Interviewer: What is the target?

Designer: It is an ArsR-type helix-turn-helix domain protein from the DPANN group of archaea, and the sequence may cover just one domain.

Interviewer: The target sequence is: MVKKEVKIFKALADETRIKVVEFLKDSEKCVCEIIPMTGKSQPAVSQHLRILSEADILGSRKDGTSIYYRVKDKRVLDAIRMLKQD

The starting nanobody, numbered sequentially along its chain, is: QVQLQESGGGLVQAGGSLRLSCAASGNVTLKDWMGWYRQAPGKERELVAGIHGRTSTNYADSVKGRFTISRDNAKNTVYLQMNSLKPEDTAVYYCAVNKQVGGSPDDYELYWGQGTQVTVSS

Predicted starting complex, target first:
Amino acid sequence: MVKKEVKIFKALADETRIKVVEFLKDSEKCVCEIIPMTGKSQPAVSQHLRILSEADILGSRKDGTSIYYRVKDKRVLDAIRMLKQD
Amino acid sequence: QVQLQESGGGLVQAGGSLRLSCAASGNVTLKDWMGWYRQAPGKERELVAGIHGRTSTNYADSVKGRFTISRDNAKNTVYLQMNSLKPEDTAVYYCAVNKQVGGSPDDYELYWGQGTQVTVSS
Repeated sequence: MVKKEVKIFKALADETRIKVVEFLKDSEKCVCEIIPMTGKSQPAVSQHLRILSEADILGSRKDGTSIYYRVKDKRVLDAIRMLKQD
Repeated sequence: QVQLQESGGGLVQAGGSLRLSCAASGNVTLKDWMGWYRQAPGKERELVAGIHGRTSTNYADSVKGRFTISRDNAKNTVYLQMNSLKPEDTAVYYCAVNKQVGGSPDDYELYWGQGTQVTVSS
């Protein structure tokens, strides 16, 4: 079994996934917003969202045909903020 | 499928304002994302502002506090109010829609307008 903190650090070891987490800091967002924000393809964004969700960093909810993501583990936002301070 | 018609571009002095409009045809709804990109000569196209639903907005850092995106859902139209314009804002501005296609939640298609020129003189 991989330790929880290892899963979290592995999930955050990507520039796009950091951008996604930061994009979601203040509110949930639809996948339709996340795709244009990243500038990546839809399959690439779906892969990133799955990785972040499997690490329990993001949660999601379905509303009709739309999927909304939110930051579930708020500690991740604190860690990113600490690392960006100089 | 989705067609986008931009208007409101033009020539303006630095410090001035412009309002861009983009009317969308087809089945564009509040579930779809609408936004504005811009491309200056010799540069990559960049996202300027986006809106989803009525109030979920985001902006490029370079335009925060100066530009405001809004949407009139009855007219399927998105607006970009551009205040305090700078010569660096000179670009072709493109309207875009990220529309969910089919019934799958992971299935989106990005549609582009033809572009409207914004020129900011010093």

Where does it sit?

Designer: On a site that combines the target's helical stretch from V31 to M37 with the strands and loop from K62 to Y68. The binder's W33 and H52 lie against the helix, while CDR3 reaches the target's Q42, T65 and I67. All structures and effects here are computed rather than measured, by comparing predicted interfaces.

Interviewer: What happens in the candidate with S56N, in CDR2?

Designer: Predicted binding is reduced. The serine hydrogen-bonds to the target's K29 and E33, whereas asparagine only grazes E33. The longer amide probably cannot fit where the small hydroxyl does, so the starting design remains the parent.

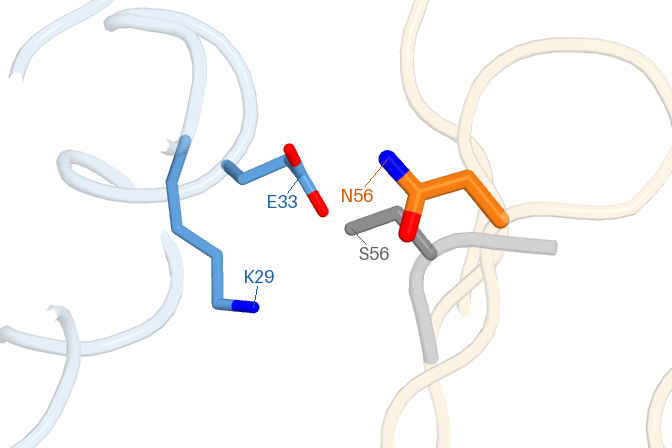
S56N is shown by the target's K29 and E33, with the old side chain gray, the new one orange and target residues blue. Each close-up shows one of several predicted models, with close polar atoms joined by dashes; the discussion ignores those that don't recur across predictions.

Interviewer: And H52Y+Q100N+E109R?

Designer: Predicted binding is improved, making this the parent. Like histidine, Y52 rests against the target's C30, C32, E33 and Y68, but it hydrogen-bonds to Y68 instead of E33. In CDR3, N100 keeps a bond to the target's T65 backbone, and R109 makes no lasting contact. The binder's K31 also gains a salt bridge to the target's D63. No single edit can take the credit.

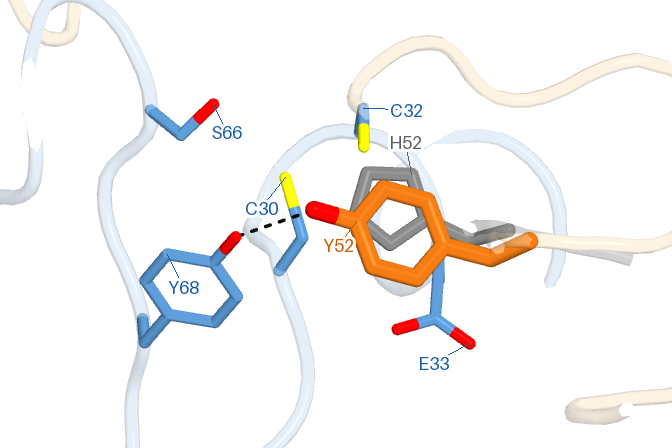
H52Y is shown with the target's C30, C32, E33, S66 and Y68.

Interviewer: What does Y52S do to that parent?

Designer: It greatly reduces predicted binding. Serine touches only the target's E33, giving up C30, C32 and the bond to Y68. A hydroxyl seems of little use without the ring that extends it and covers this patch.

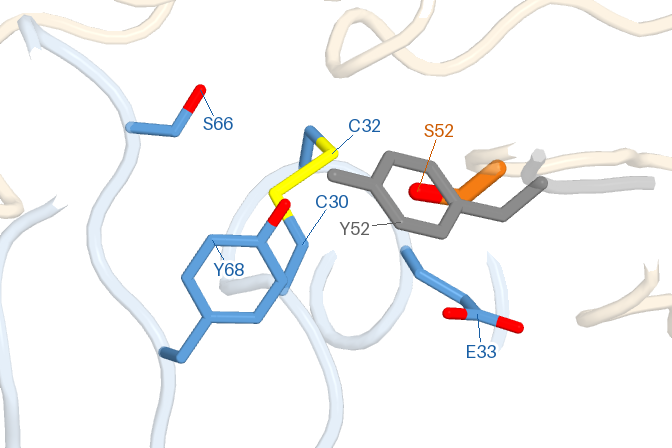
Y52S appears beside the target's C30, C32, E33, S66 and Y68.

Interviewer: How about Y52L+S56L+D106H?

Designer: Predicted binding is sharply reduced. L52 reaches the target's C32 and E33 but misses C30 and Y68, and L56 has no hydroxyl for K29 and E33. In CDR3, H106 retains the bonds to the target's Q42 and S46 and adds contact with V31. The CDR2 losses are plausible causes, though the edits are not separated.

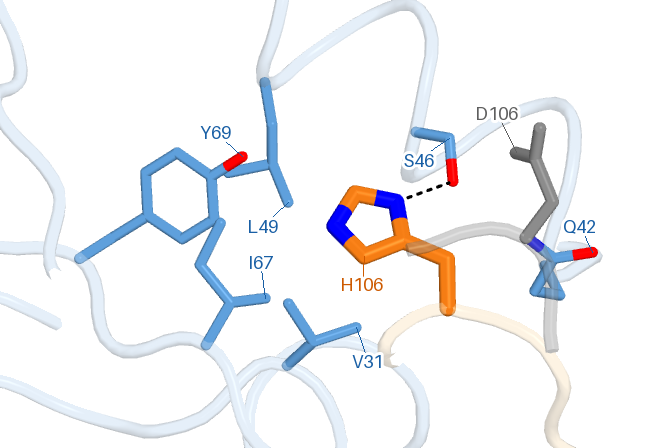
D106H is drawn with target residues including V31, Q42, S46 and I67.

Interviewer: And W33F, in CDR1?

Designer: Predicted binding is much reduced here. Phenylalanine meets the same target residues as tryptophan, C32, E33 and P36, while the binder's Y108 loses a bond to the target's I67 backbone. The contacts hardly explain so large an effect, but the bigger ring may fill the space better.

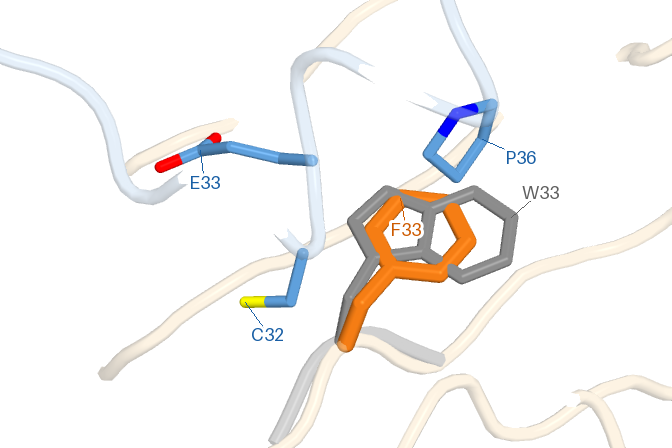
W33F is shown against the target's C32, E33 and P36.

Interviewer: What comes of N98L, in CDR3?

Designer: The edit improves predicted binding and is carried forward. Asparagine touches the target's C32 and hydrogen-bonds to its backbone. Leucine gives up that bond but spreads across C32, I35 and P36. This face of the helix is largely nonpolar, so covering it with a hydrophobic side chain is probably worth more.

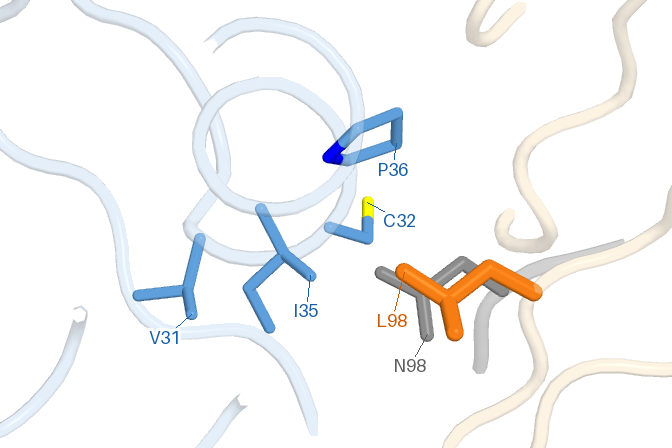
N98L appears with the target's V31, C32, I35 and P36.

Interviewer: What about Y52Q?

Designer: Predicted binding is reduced. Glutamine still spans the target's C30, C32 and E33 but loses all contact with Y68, including the hydrogen bond. A flexible amide appears to replace only part of what the flat ring provides.

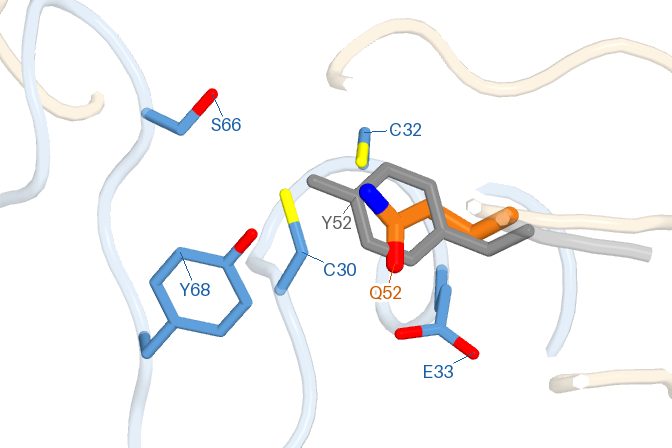
Y52Q is drawn beside the target's C30, C32, E33, S66 and Y68.

Interviewer: And Y52S+D107E?

Designer: This candidate's predicted binding is greatly reduced. In the parent, Y52 covers its usual patch and D107 only brushes the target's Q42. The new complex is too uncertain to assign contacts. Y52S is already costly alone, so little can be inferred about D107E.

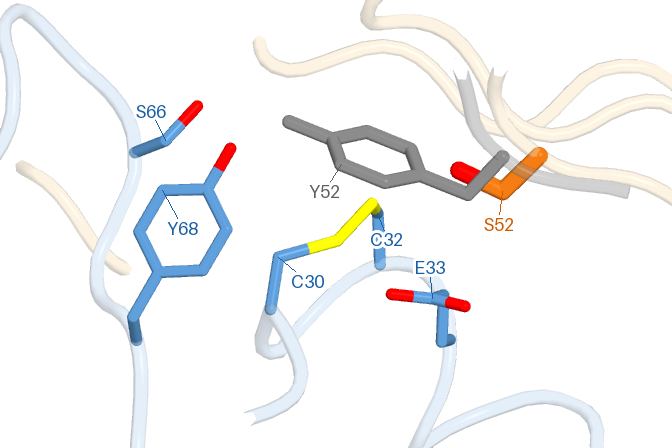
Y52S is shown with the target's C30, C32, E33, S66 and Y68.

Interviewer: How does D107N+Y108F fare?

Designer: With this pair, predicted binding is improved, and the parent takes both edits. F108 keeps tyrosine's contacts with the target's V31, C32, I35 and Q42, though its backbone bond to Q42 goes. N107 has no stable contact. Nearby, the binder's N100 gains hydrogen bonds to the target's T65 and S66. Removing a charge and a hydroxyl may let CDR3 settle better, but their shares are unknown.

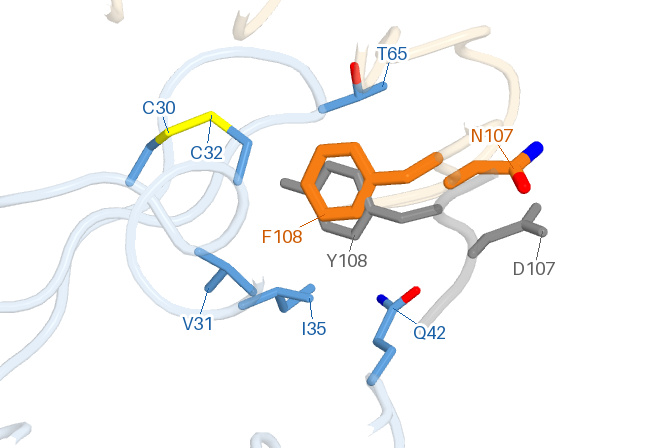
D107N+Y108F is shown with target residues including V31, C32, I35 and Q42.

Interviewer: What about G102A+S104Y, also in CDR3?

Designer: Predicted binding is heavily reduced. Both original residues merely skim the target's T65, and the replacements add nothing there. Meanwhile the binder's N100 loses its bond to the target's S66, and D106 loses its bonds to the T65 and I67 backbone. Larger side chains may distort the loop.

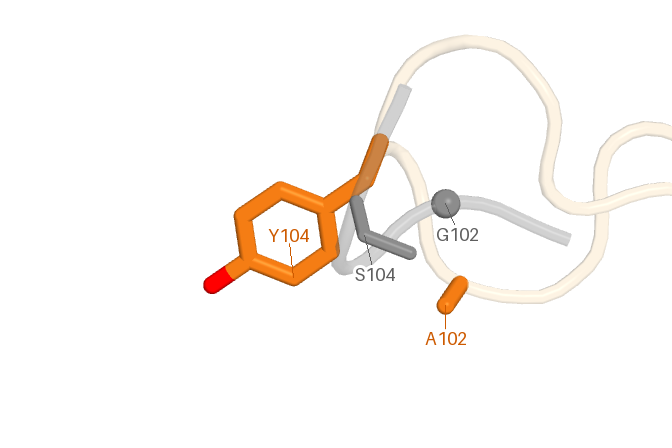
G102A+S104Y is shown with the old binder laid onto the new pose and no target residue close enough to draw.

Interviewer: And D106M?

Designer: It reduces predicted binding. In the parent, D106 hydrogen-bonds to the target's Q42 and to the backbone at T65 and I67. Methionine touches V31, Q42 and S46 but keeps only the Q42 bond, and the binder's N100 loses two bonds as well. Nonpolar contact apparently does not make up for that polar network.

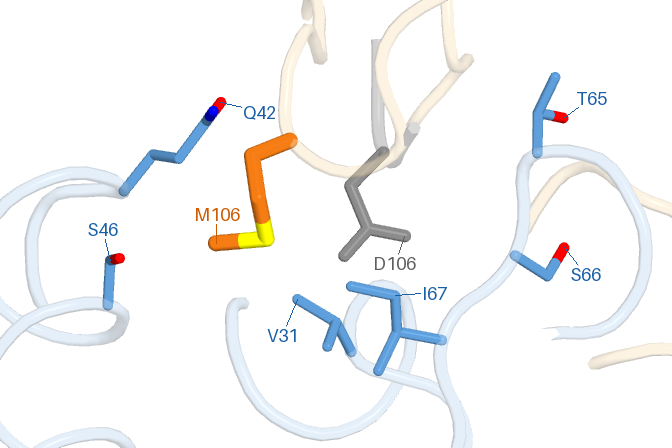
D106M appears with the target's V31, Q42, S46, T65, S66 and I67.

Interviewer: What happens with Y52R+N100Q+F108Y?

Designer: Predicted binding is strongly reduced. R52 hydrogen-bonds to the target's S66 and Y68 but no longer lies against Y68. Q100 misses S66, and Y108 leaves V31. The salt bridge from the binder's K31 also disappears. The blame cannot be divided, but a new hydrogen bond is evidently no guarantee of gain.

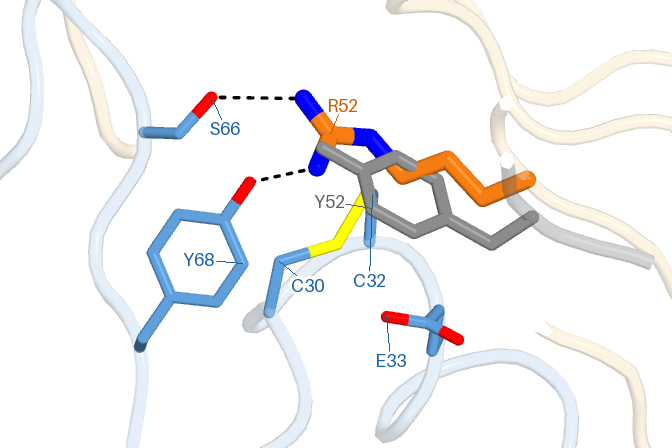
Y52R is drawn with the target's C30, C32, E33, S66 and Y68.

Interviewer: And G102Y alone?

Designer: That greatly reduces predicted binding. Glycine scarcely meets the target's T65, and tyrosine finds no lasting partner. The binder's N100 loses bonds to T65 and S66, and K31 loses its salt bridge. Glycine permits backbone shapes that other residues resist, so it probably helps position its neighbors.

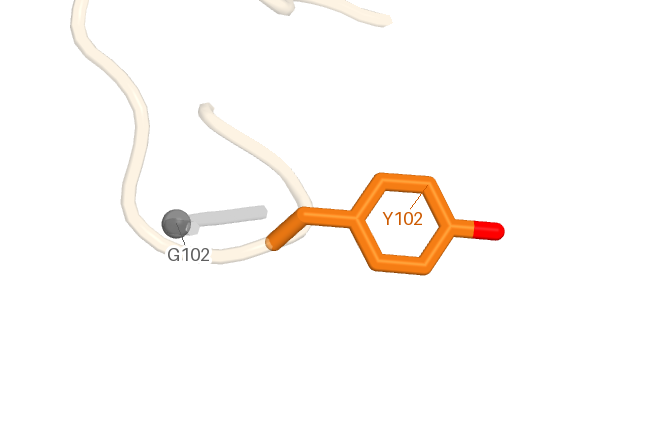
G102Y is shown with the old binder laid onto the new pose and no target residue near enough to draw.

Interviewer: How about Y52H+L98F+N100K?

Designer: Predicted binding is markedly reduced, a large loss. H52 lacks tyrosine's contact with the target's Y68. F98 meets the same C32, I35 and P36 as leucine, while K100 keeps the bond to the T65 backbone but loses the other two. The missing polar contacts may matter, though any of the edits could contribute.

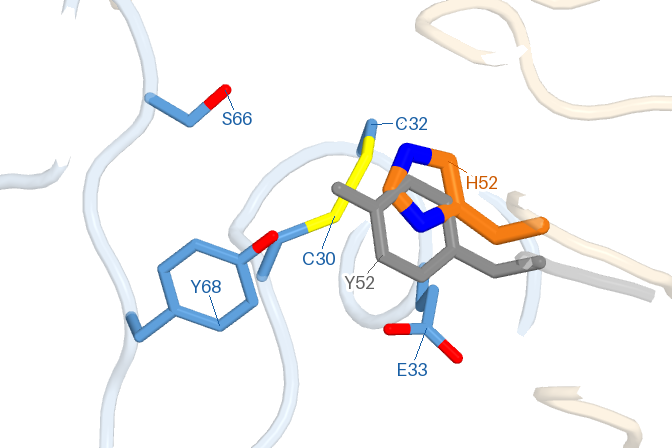
Y52H appears beside the target's C30, C32, E33, S66 and Y68.

Interviewer: What does P105S do?

Designer: It leaves predicted binding much reduced. Proline sits against the target's K62 and I67, whereas serine reaches only I67. The binder's N100 and D106 each lose a hydrogen bond too. Proline likely provides both a nonpolar surface and stiffness for CDR3.

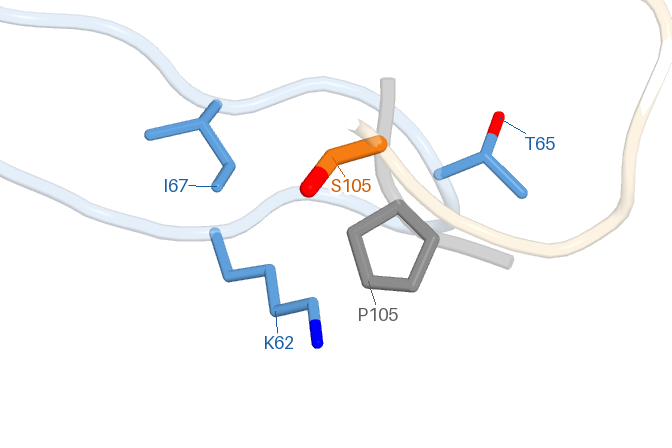
P105S is shown with the target's K62, T65 and I67.

Interviewer: And L110W, toward the end of CDR3?

Designer: Predicted binding is improved, so this becomes the parent. Leucine has no consistent contact, but tryptophan reaches the target's P36 with no other contacts changing. Aromatic rings stack well on proline, which probably explains the gain.

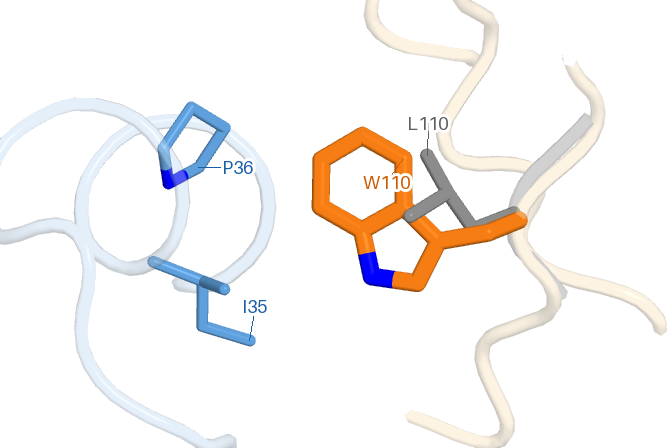
L110W is drawn beside the target's I35 and P36.

Interviewer: What about L98W+S104A+W110E?

Designer: Predicted binding is greatly reduced. W98 touches the target's I35 and P36 but leaves C32, E110 gives up P36, and A104 loses a faint contact with T65. The binder's K31 salt bridge goes too. Poorer coverage of the helix is a plausible cause, with no one edit isolated.

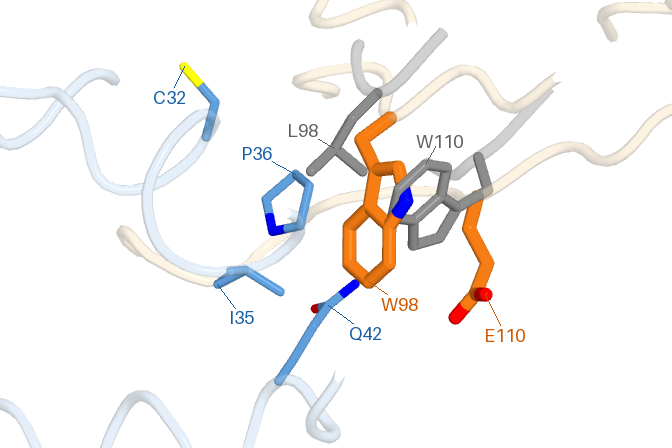
L98W and W110E are shown with the target's C32, I35, P36 and Q42.

Interviewer: And L98W by itself?

Designer: Even alone, it sharply reduces predicted binding. Tryptophan covers the target's C32, I35 and P36, as leucine does, and adds Q42. However, the binder's W33 loses C32, L47 loses P36, and K31 loses D63. The bulky ring seems to crowd its neighbors out of place.

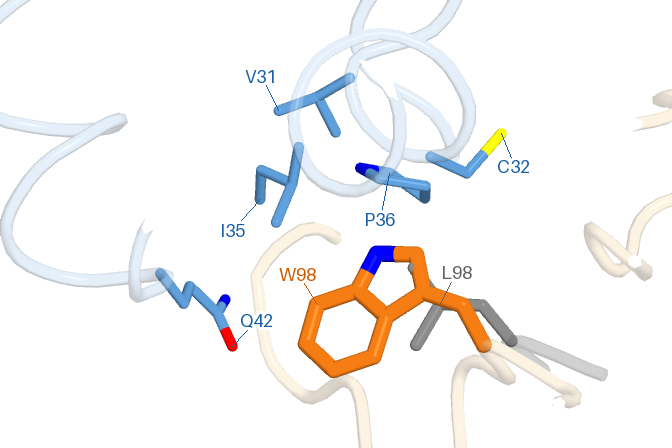
L98W appears with the target's V31, C32, I35, P36 and Q42.

Interviewer: Which design is best overall?

Designer: The one carrying H52Y+N98L+Q100N+D107N+Y108F+E109R+L110W. Its predicted binding is greatly improved over the start and its modelled interface is confident, though whether it really binds is unknown.

Its sequence is: QVQLQESGGGLVQAGGSLRLSCAASGNVTLKDWMGWYRQAPGKERELVAGIYGRTSTNYADSVKGRFTISRDNAKNTVYLQMNSLKPEDTAVYYCAVLKNVGGSPDNFRWYWGQGTQVTVSS

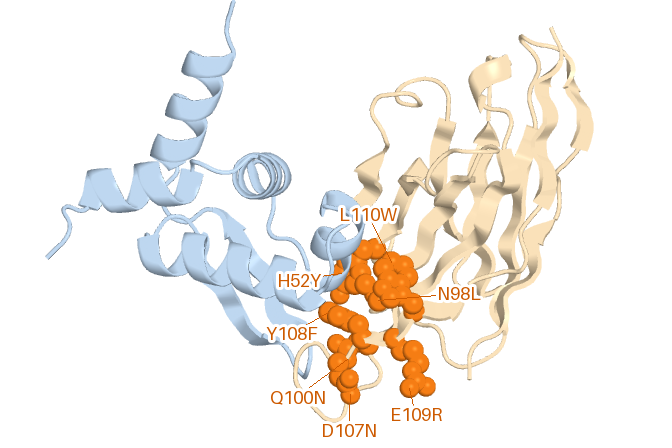
The final complex is shown with the target pale blue, the binder pale orange and side chains differing from the start as orange spheres.

Interviewer: So what does this target want from a binder?

Designer: The predictions favor well-fitted nonpolar cover over the target's V31, C32, I35 and P36, supplied by the binder's W33, L98, F108 and W110. Size matters, with tryptophan preferred at 33 and 110 but apparently too bulky at 98. At binder position 52 they favor tyrosine, which spans the target's C30, C32 and E33 and bonds to Y68.

Around that core they favor short polar side chains: S56 for the target's K29 and E33, N100 for T65 and S66, and D106 for the backbone near I67. The binder's K31 adds a salt bridge to D63, and G102 and P105 seem to hold CDR3 in shape. The things to avoid are shrinking the rings at 33 or 52, lengthening 56, making 106 nonpolar, and replacing that glycine or proline.